Student: The target is a DUF1579 domain-containing protein from Acidobacteriota, possibly just one domain of it. Its sequence is: MRRLRRTVILTTLCLSGMLWAQNAPVPLDGPKRIFHDDLLEQLAGKWRLSGTIMGRNAEHDVQAEWVLNHQFLRVHEKEIVPAKTDAVPYEAIVMIGYDNASERYVAHWMDVYGGRVSETLGYGRRAQDAVEFVFEYPDGPFRTTFRWLPDKKQWQWLMKTKNASGIWADFGSMTLFPVQ

The starting design is a 64-residue helical minibinder: MTYQEFIAEAFKKAGISADDASHAIIMELVEELDEEEREELRSLLEKEIGGSKVARYLLHFLNS

What is the site like?

Tutor: It spans strands and loops. The target offers hydrophobic and aromatic side chains, including Ile53, Met54, Tyr113, Tyr137, Phe142 and Phe171, among charged ones such as Arg56, Glu79, Asp111 and Asp139. The binder meets them mainly with helices 2 and 4. All structures and outcomes here are computational predictions, not measurements, so effects on binding are plausible guesses at best.

Student: Each round changes the best design so far, the template. What does Ala24Val do in helix 2?

Tutor: The modelled interface holds steady, so the template stays. Both side chains only graze target Met54 and Gly55, and the extra carbons find nothing more to grip. Binder Tyr3 loses its hydrogen bond to target Asp139 at no evident cost.

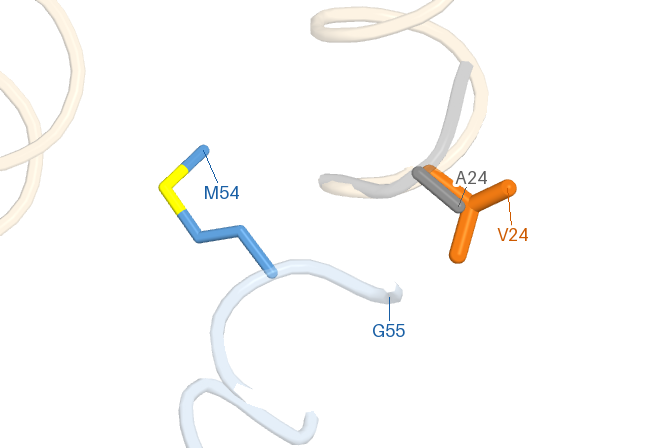
Ala24Val beside target Met54 and Gly55, with the old side chain gray, the new one orange and target residues blue. Each close-up shows one of several predicted models, with close polar atoms joined by dashes; only those that persist from model to model count as bonds in the text.

Student: And Glu46Ser, in helix 3?

Tutor: There is no real difference in the prediction, and it is not adopted. The glutamate merely brushes target Arg116, and serine has no stable contact. Opposite charges that scarcely meet probably contribute little.

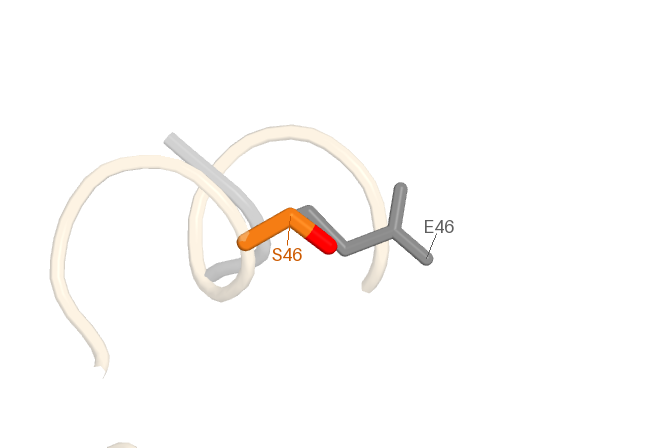
Glu46Ser, with no target residue close enough to draw.

Student: What about Leu33Phe + Lys53Pro?

Tutor: The modelled interface improves, and both enter the template. Binder position 33, in a loop, has no lasting target contact either way. Binder Lys53, at the start of helix 4, lies against target Trp109, Tyr137, Phe142 and Phe171, with a salt bridge to Asp111 and a hydrogen bond to Tyr137. Proline keeps only the packing on the last three rings. It suits a helix start and avoids burying a charge, which may outweigh the lost bonds, but neither change can be credited alone.

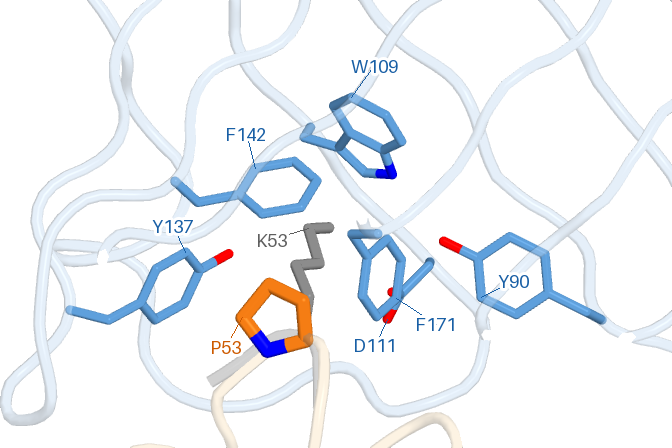
Lys53Pro among target Trp109, Asp111, Tyr137, Phe142 and Phe171.

Student: How does the loop change Asp20Lys fare?

Tutor: It leaves the modelled interface about level, and the template keeps aspartate. Neither residue engages the target steadily, so the reversed charge has no obvious partner to attract or repel.

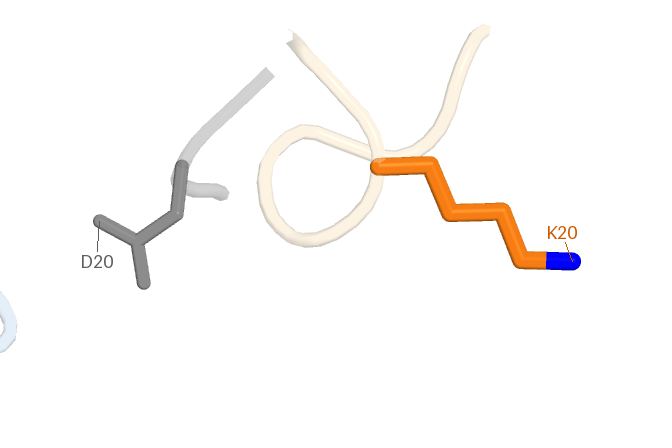
Asp20Lys, with the old binder laid onto the new pose and no target residue near enough to draw.

Student: What happens with His60Trp, in helix 4?

Tutor: The modelled interface deteriorates, so histidine stays. It hydrogen-bonds to target Glu79 and Tyr113 and rests on Tyr90. Tryptophan gives that up for packing on Tyr113 and a bond to the backbone of target Val88. Binder Glu48 also comes close to the like-charged target Asp139. The larger ring seems a poor fit for histidine's polar partners.

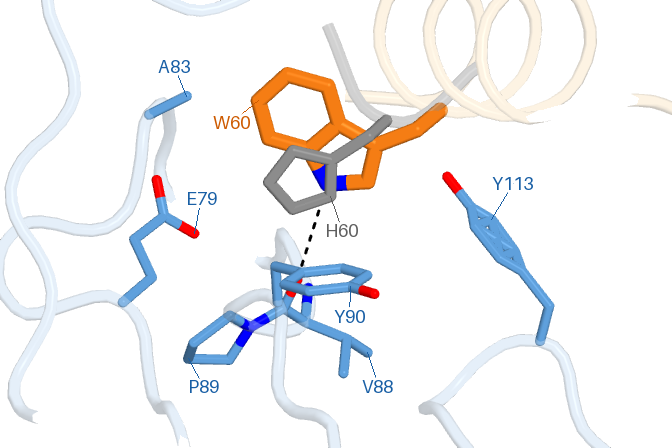
His60Trp with target Glu79, Val88, Pro89, Tyr90 and Tyr113.

Student: And Tyr57Trp + His60Tyr, in the same helix?

Tutor: This pair is set aside because the modelled interface deteriorates. Binder Tyr57 packs on target Ile53, Met54, Arg56 and Phe171, hydrogen-bonding to Arg56 and the Ile53 backbone. Tryptophan loses those bonds and shifts from Met54 and Arg56 toward the target's His60 and Tyr90. Tyrosine at binder position 60 still bonds to Glu79 but loses Tyr113. Two larger rings may crowd the site, though their effects cannot be separated.

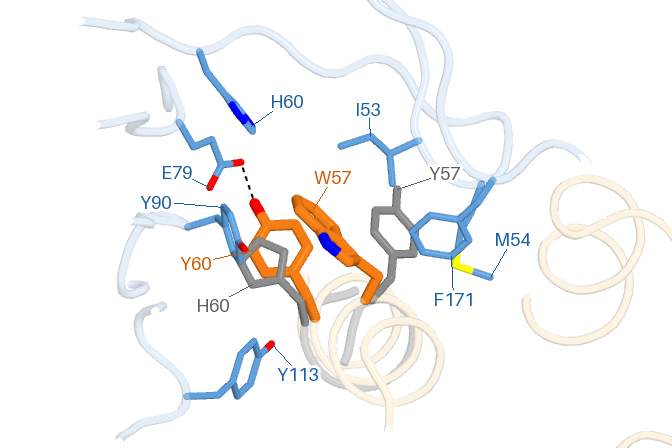
Tyr57Trp + His60Tyr with target Ile53, Met54, His60, Glu79, Tyr90, Tyr113 and Phe171.

Student: What does His23Tyr do in helix 2?

Tutor: The modelled interface is much the same, and the template is unchanged. Both rings lie against target Met54, Thr161 and Phe171 and hydrogen-bond to Thr161. Tyrosine trades a bond to the target's Asp170 backbone for packing on Ala169 and Asp170, apparently an even exchange.

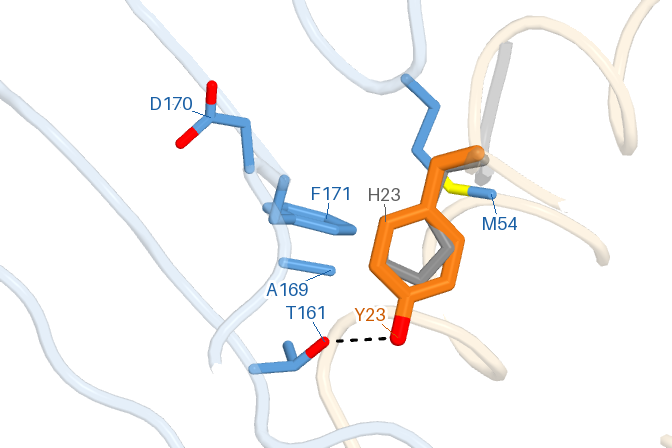
His23Tyr against target Met54, Thr161, Ala169, Asp170 and Phe171.

Student: And Gly51Arg, at the end of helix 3?

Tutor: Here the modelled interface improves, and arginine is carried forward. Glycine hardly reaches target Tyr137. Arginine lies along target Asp139, forming a salt bridge and a backbone-to-backbone hydrogen bond. Binder Gln4 also bonds to Asp139, while binder Ser52 lets go. Pairing this acidic loop with a positive charge plausibly explains the gain.

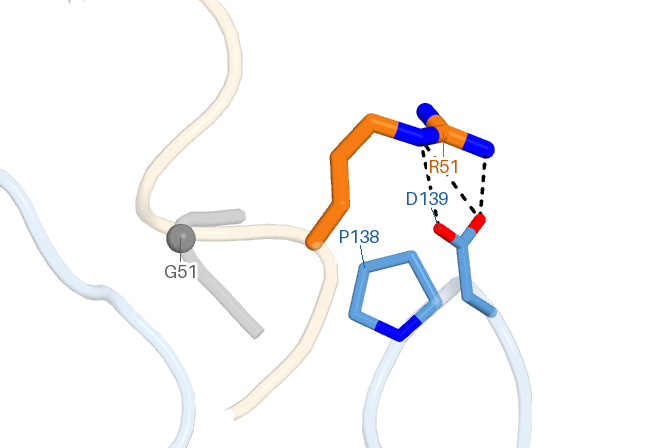
Gly51Arg beside target Pro138 and Asp139.

Student: What comes of Glu31Asn, in helix 2?

Tutor: The prediction hardly moves, so glutamate remains. Its salt bridge to target Arg56 gives way to a glancing contact from asparagine. That bridge seems dispensable, perhaps because water competes for both charges.

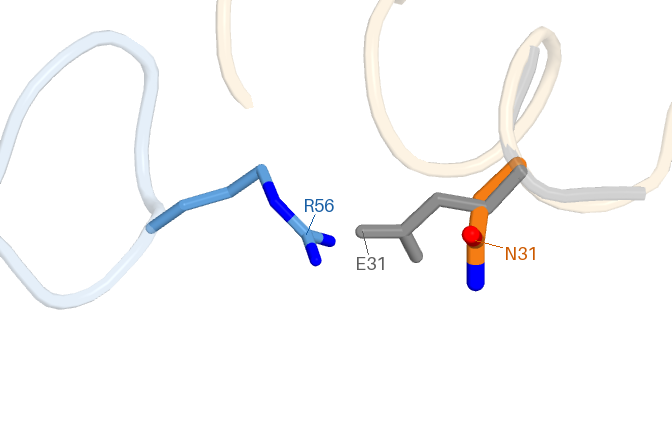
Glu31Asn near target Arg56.

Student: How about Leu58Tyr, in helix 4?

Tutor: The modelled interface deteriorates, and leucine stays. Tyrosine reaches target Met54, where leucine has no steady contact. But binder His23 loses its packing on target Thr161 and its bond to the Asp170 backbone, and binder Gln4 releases target Asp139. The ring may gain its contact by displacing others.

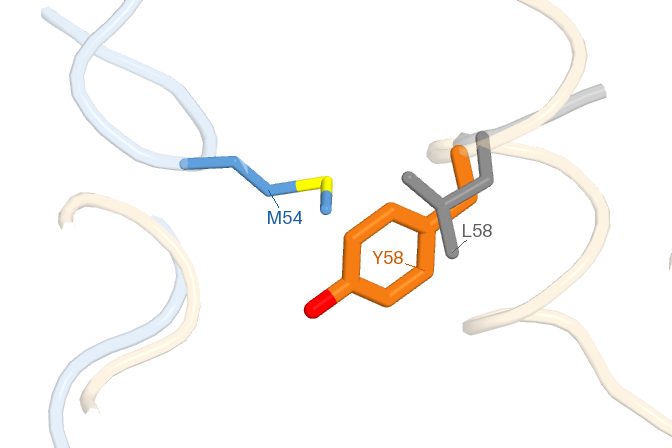
Leu58Tyr beside target Met54.

Student: And Ala21Ile + Met27Leu?

Tutor: With these the modelled interface deteriorates, so neither is kept. Binder position 21, in a loop, has no steady target contact before or after. In helix 2, Leu27 touches target Met54 and Arg56 as methionine does, but binder Tyr57 loses its hold on that arginine. Branching at 27 might disturb the local fit, though this pair cannot establish that.

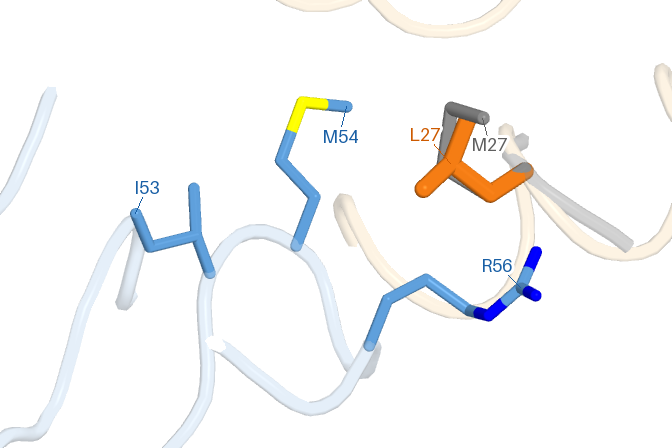
Met27Leu with target Ile53, Met54 and Arg56.

Student: What does Tyr57Val do?

Tutor: The modelled interface improves, and valine joins the template. It keeps tyrosine's packing on target Ile53, Met54 and Phe171 while giving up Arg56, hydrogen bond included. Binder Leu58 now settles against Met54. A compact hydrophobic side chain probably lets helix 4 sit more comfortably, consistent with the earlier result for the pair containing tryptophan.

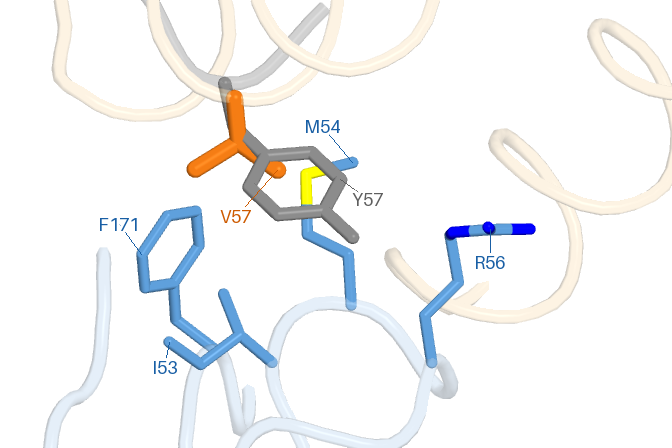
Tyr57Val with target Ile53, Met54, Arg56 and Phe171.

Student: And Pro53Phe?

Tutor: Proline stays, since the modelled interface deteriorates. Phenylalanine keeps target Tyr137, Phe142 and Phe171 and adds Trp109, so the contacts alone don't explain the decline. Lysine reaches Trp109 too, suggesting that proline's compactness or its constraint on the helix start matters more than reach.

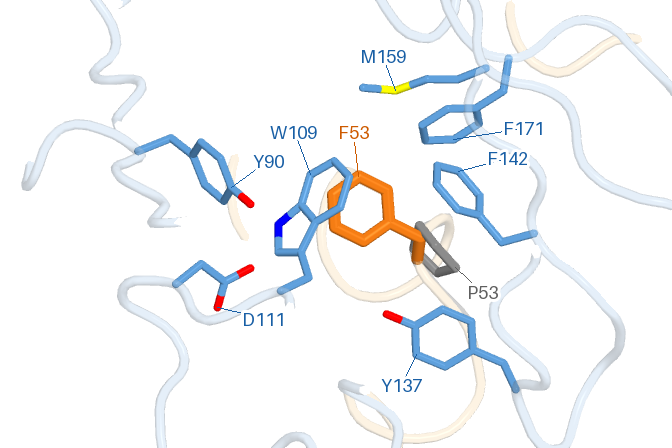
Pro53Phe among target Trp109, Tyr137, Phe142 and Phe171.

Student: What about Glu31Arg + Leu59Trp?

Tutor: The modelled interface deteriorates, and the template stands. Binder Arg31 puts a positive charge beside target Arg56 in place of a salt bridge. In helix 4, Trp59 rests on target Tyr113 as leucine does, while binder Arg51 loses its packing and backbone bond with target Asp139. Repulsion could hurt even though neutral asparagine is tolerated, but tryptophan's bulk may also be responsible.

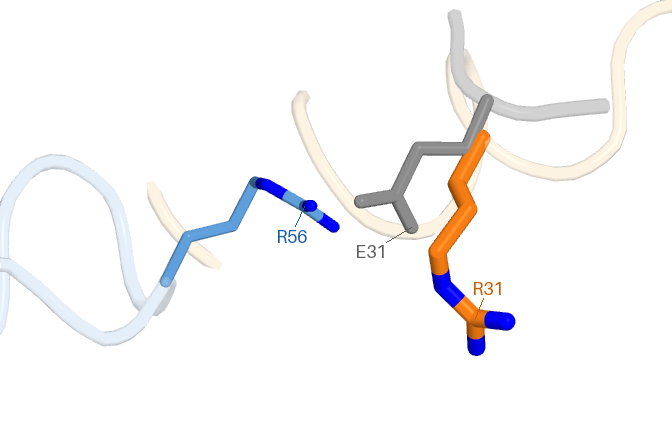
Glu31Arg near target Arg56.

Student: And Leu59Gly?

Tutor: The modelled interface deteriorates sharply, so leucine is retained. Glycine leaves no side chain to lean on target Tyr113. Binder His60 also loses its bond to that tyrosine, and binder Arg56 its packing on target Asp111. Leucine probably braces this region, and glycine's flexibility may loosen the helix as well.

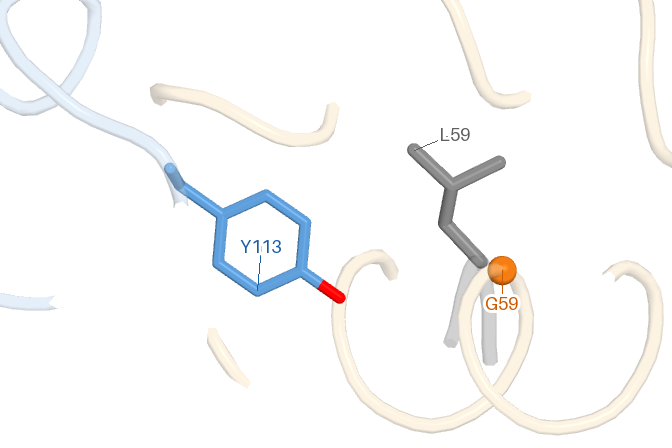
Leu59Gly beside target Tyr113.

Student: What does Met27Leu do by itself?

Tutor: It causes a large deterioration in the modelled interface and is dropped. Leucine still meets target Met54 and Arg56, while binder Phe61 loses its contact with that arginine. Such small shifts don't fully explain the drop. Since both designs with leucine here fare worse, methionine's flexible, unbranched chain seems the better fit.

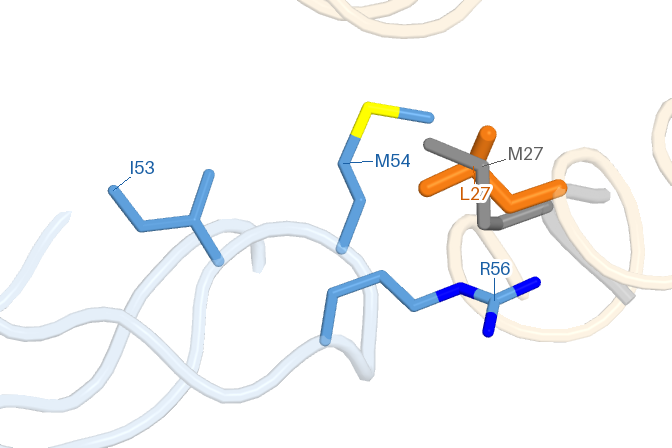
Met27Leu with target Ile53, Met54 and Arg56.

Student: Which design is best overall?

Tutor: The template carrying Leu33Phe + Gly51Arg + Lys53Pro + Tyr57Val. Its modelled interface improves greatly on the start and is predicted with confidence. Its sequence is: MTYQEFIAEAFKKAGISADDASHAIIMELVEEFDEEEREELRSLLEKEIGRSPVARVLLHFLNS

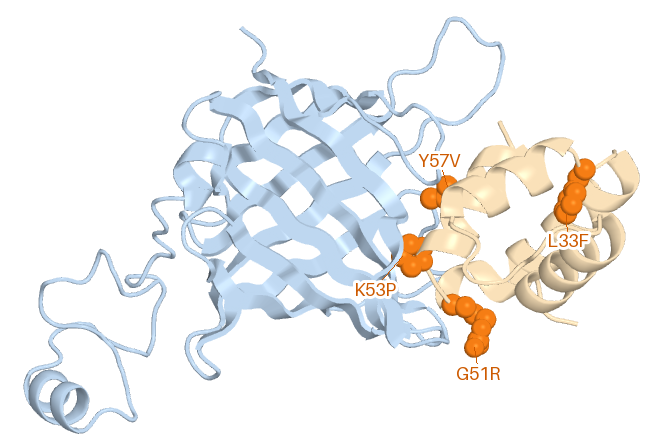
The whole final complex, with the target pale blue, the binder pale orange and side chains differing from the start as orange spheres.

Student: So what does this target want from a binder?

Tutor: The predictions favor compact hydrophobic residues along helix 4: binder Pro53 against target Tyr137, Phe142 and Phe171, Val54 and Val57 against target Met54 and Phe171, and Leu59 against target Tyr113. In helix 2, they favor flexible Met27 across target Met54 and Arg56, and accept histidine or tyrosine at 23 to bond with target Thr161.

Polar partners complete the interface: binder Arg51 for target Asp139, and binder His60 for target Glu79 and Tyr113. Binder Arg56, never varied, pairs with target Asp111 and Glu119.

The predictions argue against large rings at binder positions 53, 57, 58 and 60, glycine at 59, leucine at 27 and, less certainly, a positive charge at 31. Extra contacts from a bigger side chain do not by themselves make a better predicted fit.